# Recognizing a mixed aromatic and charged surface on holo-[acyl-carrier-protein] synthase

A surface that mixes aromatic rings with charged side chains poses a double problem: a binder must cover the nonpolar groups while compensating any polar group it cuts off from water. The target here, bacterial holo-[acyl-carrier-protein] synthase, presents such a surface to a helical minibinder of 65 residues. All structures and outcomes described are computed predictions, with no affinity measurements behind them.

Target sequence: MICGVGIDLVDVERMERLLERWGERAVARLFTPSEIRHCRGKVNRAECFAARFAAKEALAKALGHGWCEHFRWLDVEVVTDRAGKPSFVISGITRELVLQKRVFLSMTHIKSHSAAIVVTEEC

Starting binder sequence: MESKFRRFREKVREQLEEALRSGRLTRSDLVMIVAEVAAGEDVTDEEFQRVLRIAFREFREELEW

This is the structural model for those sequences.
Amino acid sequence: MICGVGIDLVDVERMERLLERWGERAVARLFTPSEIRHCRGKVNRAECFAARFAAKEALAKALGHGWCEHFRWLDVEVVTDRAGKPSFVISGITRELVLQKRVFLSMTHIKSHSAAIVVTEEC
Amino acid sequence: MESKFRRFREKVREQLEEALRSGRLTRSDLVMIVAEVAAGEDVTDEEFQRVLRIAFREFREELEW
């Protein structure tokens, strides 16, 4: 049974300005070291970070927790397979929010925005 | 607690209020603003998480999904 849906859009240029001003300091609170390494290697790193930001926000919206102490940004990692298909690896205290759920993620982008949708399903 | 945490919290509030004056404030805007202010401050991850919670609580009525 579907129990949550979240969607988010992120302005790529805004992410780019953040990265230009602060470098990786700006994103170290939001993304795992693995995610940072992945996006650093991309032609458009701002797009990569923006998509992952959108994914984590979409997850928080699907769970209904924007300020819950059990939702920690660094507990949530977006990973991709060889084909580029994204999914979440969720650890730490944040894992408690998804223990009895299946979580589905899709991401996309255009030049100006990255987007993500998350669907949660109770098991 | 040090005046650094109070300064961080006050800067976050100022930036969120300015965002509201210039338009809408989404949940995503709030998170990005807090992360940006934290990049310029000497605060711990726990202090970062605490300010996120305070900001969501304080701005709950103004936030858009």

Initially, the binder's second helix lies across target Trp22, Leu30, Phe53 and Trp73. The following loop meets target Arg29, and the third helix reaches target Trp67 and Arg72. Each candidate is made from, and compared with, the best binder so far, called the parent.

## The second helix and its polar borders

The first candidate, S28Y with D45Y and W65D, is predicted to weaken binding. Binder Tyr28 reaches target Val10, Arg14 and Met15 but gives up serine's hydrogen bond to target Asp8. The salt bridge from position 45 to target Arg29 also disappears, and the binder's last residue nearly leaves target Lys61. These losses may outweigh the added surface.

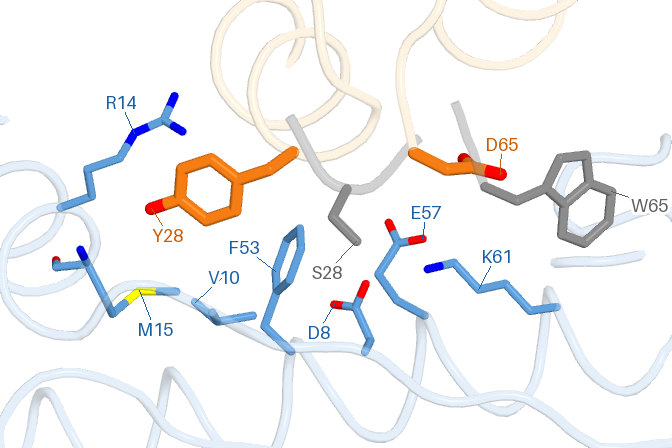
S28Y and W65D near target Asp8, Phe53 and Lys61, with old side chains gray, new ones orange and target residues blue. Throughout, dashed lines are the polar contacts of just the one model drawn; the text goes by what most predictions agree on, which may be fewer bonds.

Combining E36W, A39D and T44Q is predicted to be severely damaging. In the parent, these positions rest against target Trp22, Arg25 and Ala26 and bond to target Arg29. The candidate has no reliably modelled placement, so its contacts cannot explain the result.

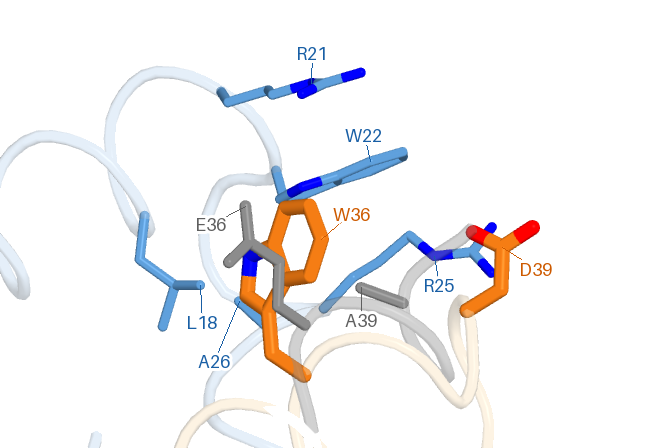
A39D and E36W, overlaid on the parent's pose, beside target Trp22, Arg25 and Ala26.

The candidate bearing M32F, E36D, A38I and R57E comes out far behind in the prediction. Binder Phe32 spreads onto target Val10, Met15 and Leu18, and binder Asp36 pairs with target Arg21. However, binder Ala35 loses target Leu30 and binder Ala39 loses target Arg25, suggesting that the helix sits less well.

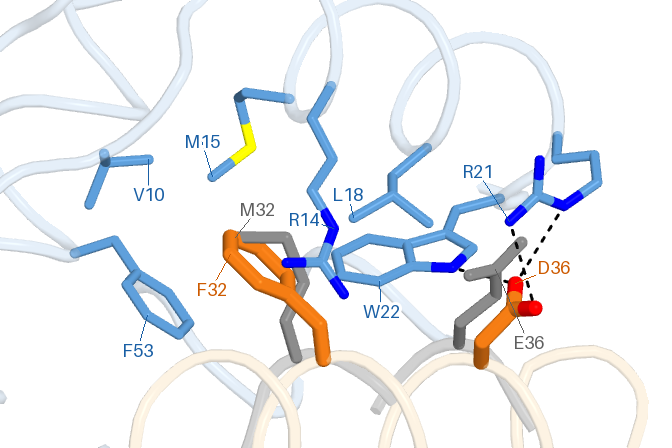
M32F and E36D with target Met15, Leu18, Arg21 and Phe53.

S28V alone is predicted to weaken binding greatly. Valine still touches target Phe53 but has no hydroxyl to offer target Asp8, and binder Ala35 and Ala39 lose contacts farther along the helix. A nonpolar group beside that carboxylate is probably costly.

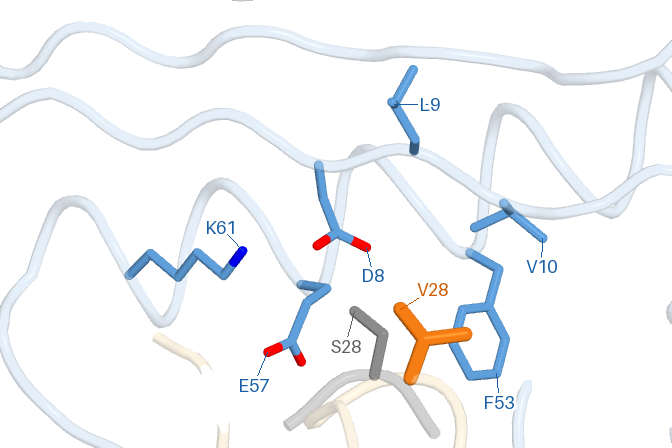
S28V beside target Asp8, Phe53 and Glu57.

Together, V31L, E41K and V43S underperform by a wide margin in silico. Binder Leu31 adds target Trp67 to valine's contacts, and binder Ser43 adds a hydrogen bond to target Arg29, while binder Thr44 loses its backbone bond to that arginine. Crowding at position 31 or a disturbed loop could be responsible, as could a lysine near target Arg25.

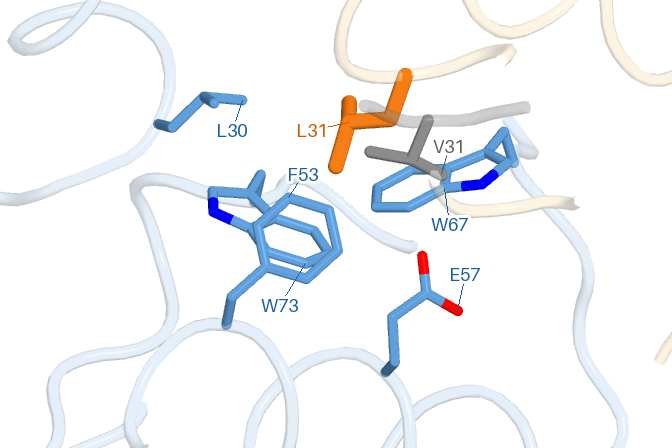
V31L among target Leu30, Phe53, Trp67 and Trp73.

The set R27F, S28T, A35V and D45Q is predicted to strengthen binding. Where binder Arg27 only grazed the surface, phenylalanine lies against target Glu57, Ala60, Lys61 and Trp67. Binder Thr28 retains a hydroxyl, now bonded to target Glu57, and binder Val35 extends from target Leu30 to Leu18 and Ala26. Binder Gln45 replaces the salt bridge to target Arg29 with hydrogen bonds to its side chain and backbone. More nonpolar coverage with polar partners still supplied is a plausible explanation, though no single mutation can be credited. All four pass into the new parent.

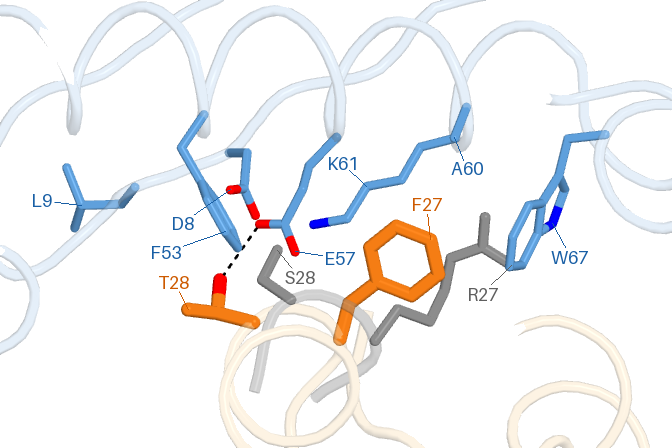
S28T and R27F with target Asp8, Glu57, Lys61 and Trp67.

## The nonpolar center

V35T is predicted to be tolerated, with essentially no change. Threonine has roughly valine's shape and keeps target Ala26 and Leu30, although it lets go of target Leu18. Shape may therefore matter more here than strict hydrophobicity. The parent retains Val35.

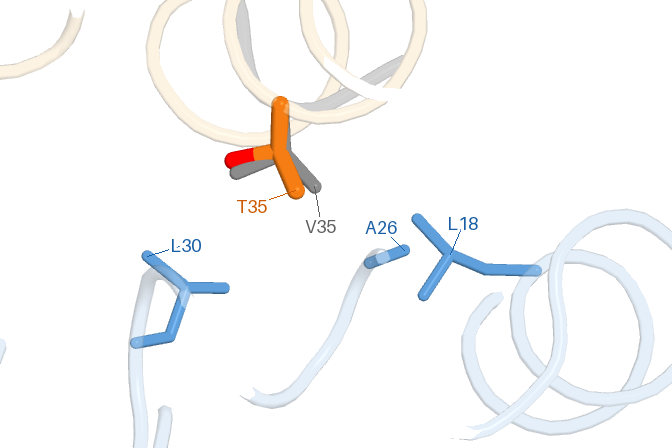
V35T beside target Leu18, Ala26 and Leu30.

A candidate with V31R, M32E, E36A and A39G is far inferior by the score. Binder Arg31 brings a charge among target Phe53, Trp67 and Trp73, while binder Glu32 pairs with target Arg14 but abandons target Met15 and Phe53. Binder Ala36 and Gly39 scarcely reach the surface. The salt bridge presumably cannot repay the dehydration of charges and the lost coverage.

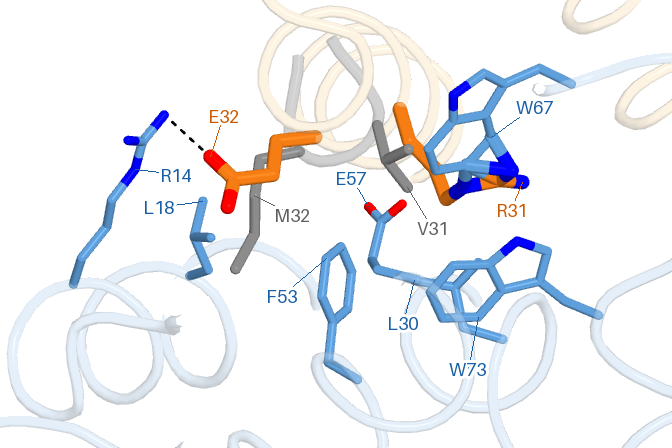
V31R and M32E with target Arg14, Phe53, Trp67 and Trp73.

Introducing V31F, M32L, L52I and F56W is predicted to be damaging. Binder Phe31 gains target Trp67 and binder Trp56 gains target Gly66, but binder Leu32 misses target Met15, and position 52 shifts from target Trp73 to Trp67. Contacts also lapse at binder positions 35, 36 and 39, perhaps because the larger rings displace the helix.

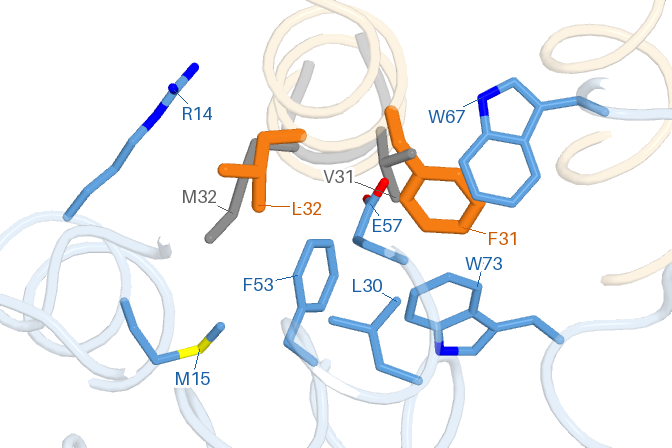
V31F and M32L near target Met15, Phe53 and Trp67.

With V31F, A39Q, G40M and F56I, the candidate underperforms heavily in silico. Binder Phe31 again reaches target Trp67, which position 56 still touches. Binder Met40 meets target Trp22, and binder Gln39 bonds to target Arg29. That arginine loses hydrogen bonds with binder Thr44 and Gln45, so the new partner may disrupt a more useful arrangement.

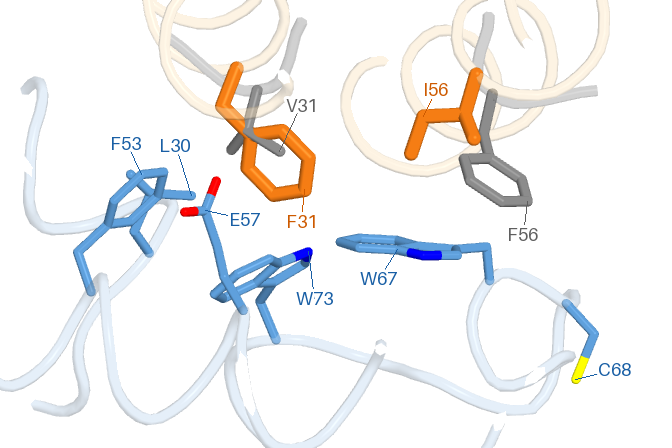
V31F and F56I with target Phe53, Trp67 and Trp73.

The mutations V35W, A39E and Q45E are predicted to weaken binding sharply. Binder Trp35 covers much more than valine, extending to target Met15 and Phe53. Binder Glu39 forms a salt bridge with target Arg29, but binder Glu45 loses glutamine's bonds to that residue, and binder Glu46 parts from target Arg72. The extra coverage seems to come at the expense of the polar network.

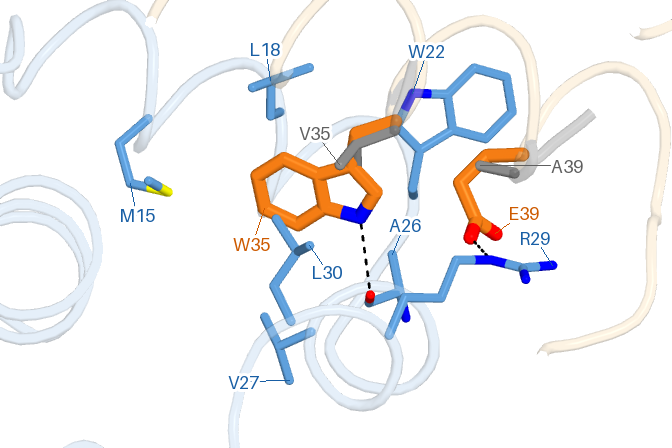
V35W and A39E beside target Leu18, Ala26, Arg29 and Leu30.

V31L with F56Y and W65Q comes out behind in the prediction. Binder Leu31 adds target Leu30, Glu57 and Trp67, and binder Tyr56 adds target Gly66, whereas binder Gln65 all but loses tryptophan's contact with target Lys61. Excess bulk at position 31 or removal of the terminal ring could account for the decline.

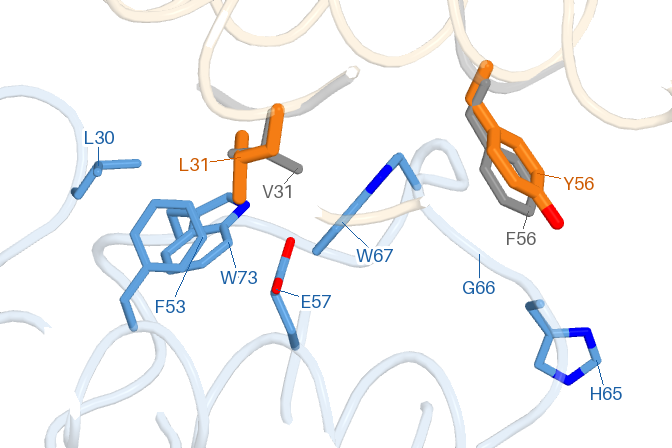
V31L and F56Y near target Phe53, Gly66 and Trp67.

## The turn beside target Trp22 and Arg29

G40A outperforms the parent in silico. Glycine hardly reached target Trp22, but the added methyl group rests against it. Binder Val35 and Ala38 also engage target Arg29, although binder Gln45 loses a hydrogen bond there. Closer fit and alanine's greater helix propensity may both contribute. Ala40 is carried forward.

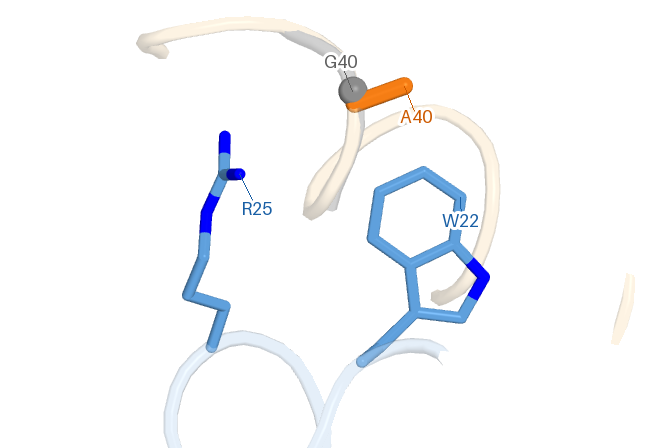
G40A beside target Trp22 and Arg25.

A38S is inferior by the score. Alanine supplied a backbone hydrogen bond and close contact to target Arg29. Serine substitutes a side-chain bond, and binder Val35 withdraws from the arginine. Although binder Gln45 recovers its bond, the exchange apparently fails to compensate.

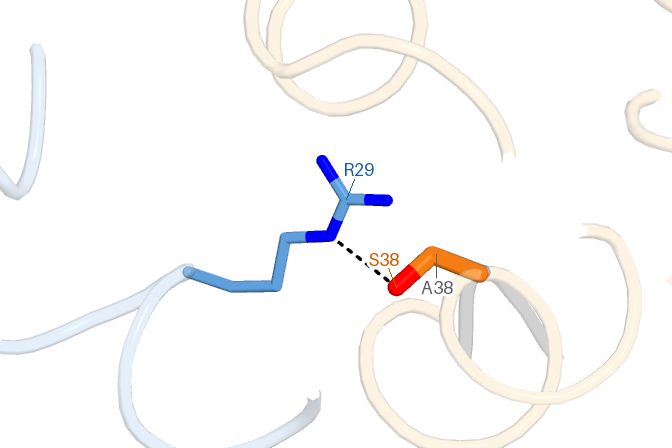
A38S next to target Arg29.

The combination of V43P, T44S and L52G is predicted to be advantageous. Binder Pro43 and Ser44 preserve the backbone bonds to target Arg29, and the proline ring now leans on it too. Binder Gly52 largely vacates target Trp67, which binder Leu30 and Val34 now touch. Proline may stiffen the loop while glycine makes room for the indole, but these effects are not separated. This candidate becomes the parent.

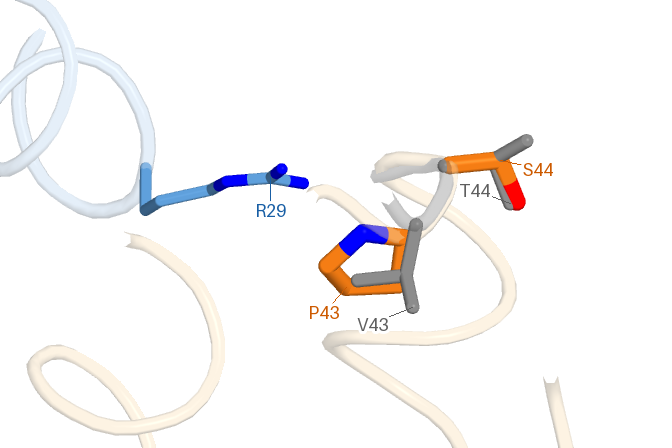
V43P and T44S around target Arg29.

## The third helix and the adjoining aromatic patch

R53K comes out about level in the prediction. Lysine keeps arginine's contacts with target Cys68 and Glu69 and adds a salt bridge to the latter, possibly worth little in competition with water. The parent keeps Arg53.

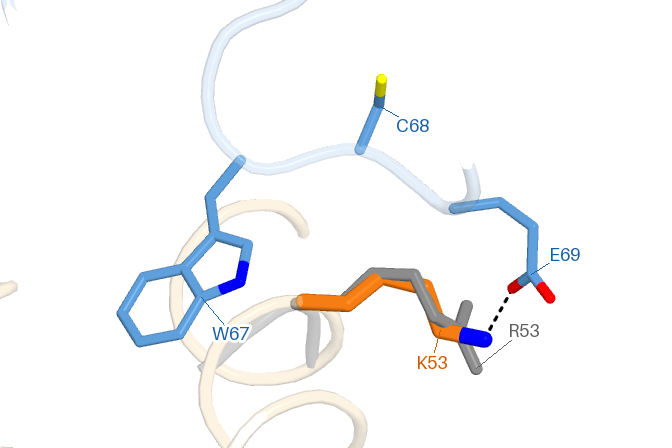
R53K beside target Trp67, Cys68 and Glu69.

The candidate carrying V31R, M32Y and R53A falls far behind in the prediction. Binder Arg31 finds polar partners in target Glu57 and Gly66, and binder Tyr32 extends to target Met15 and Trp22. Meanwhile, binder Phe27 loses target Glu57 and Ala60, and position 53 loses target Glu69. Again, a long charged side chain may fit poorly among the aromatic rings.

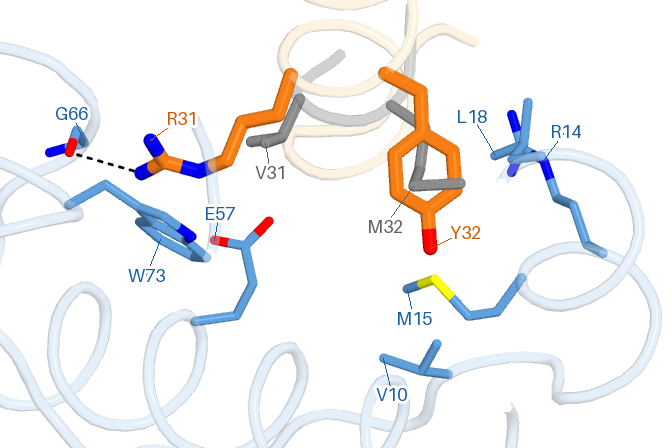
V31R and M32Y with target Met15, Glu57, Gly66 and Trp73.

## The interface as a whole

The best design combines R27F, S28T, A35V, G40A, V43P, T44S, D45Q and L52G. It is far superior to the starting binder by the score, and its interface is modelled with confidence.

Final binder sequence: MESKFRRFREKVREQLEEALRSGRLTFTDLVMIVVEVAAAEDPSQEEFQRVGRIAFREFREELEW

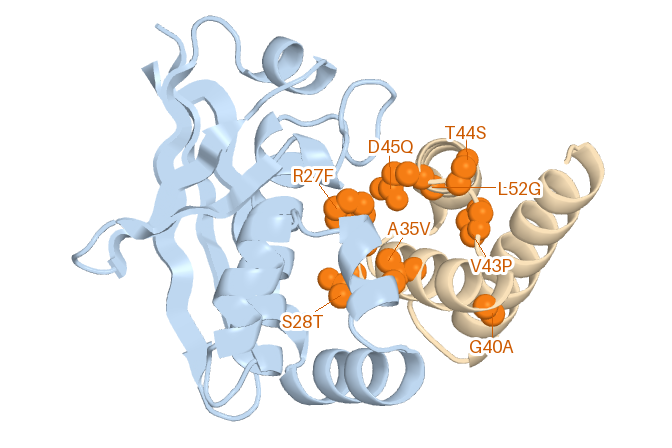
The final complex, with the target pale blue, the binder pale orange and side chains that differ from the start as orange spheres.

The predictions favor a binder whose second helix presents modestly sized nonpolar side chains: Val31 and Met32 against target Phe53, valine or similarly shaped threonine at 35 against target Leu30, and alanines at 39 and 40 against target Trp22. Aromatic rings suit binder positions 27, 56 and 65, around target Lys61 and Trp67, while position 52 accepts glycine.

Polar groups are favored at specific places. Binder position 28 does best with a small hydroxyl-bearing residue, and its final threonine bonds to target Asp8 and Glu57. Target Arg29 is held by binder Asp42, the backbone of binder Pro43 and Ser44, and binder Gln45. Binder Asp29 and Glu46 pair with target Arg14 and Arg72, respectively.

The predictions argue most directly against valine at binder position 28 and serine at 38. They also disfavor enlarging Val31, replacing Met32, Ala39 or Trp65, and placing tryptophan at 35 of the binder, although those mutations appear only in combinations. At this site, added contact tends not to pay when it unsettles the interactions already in place.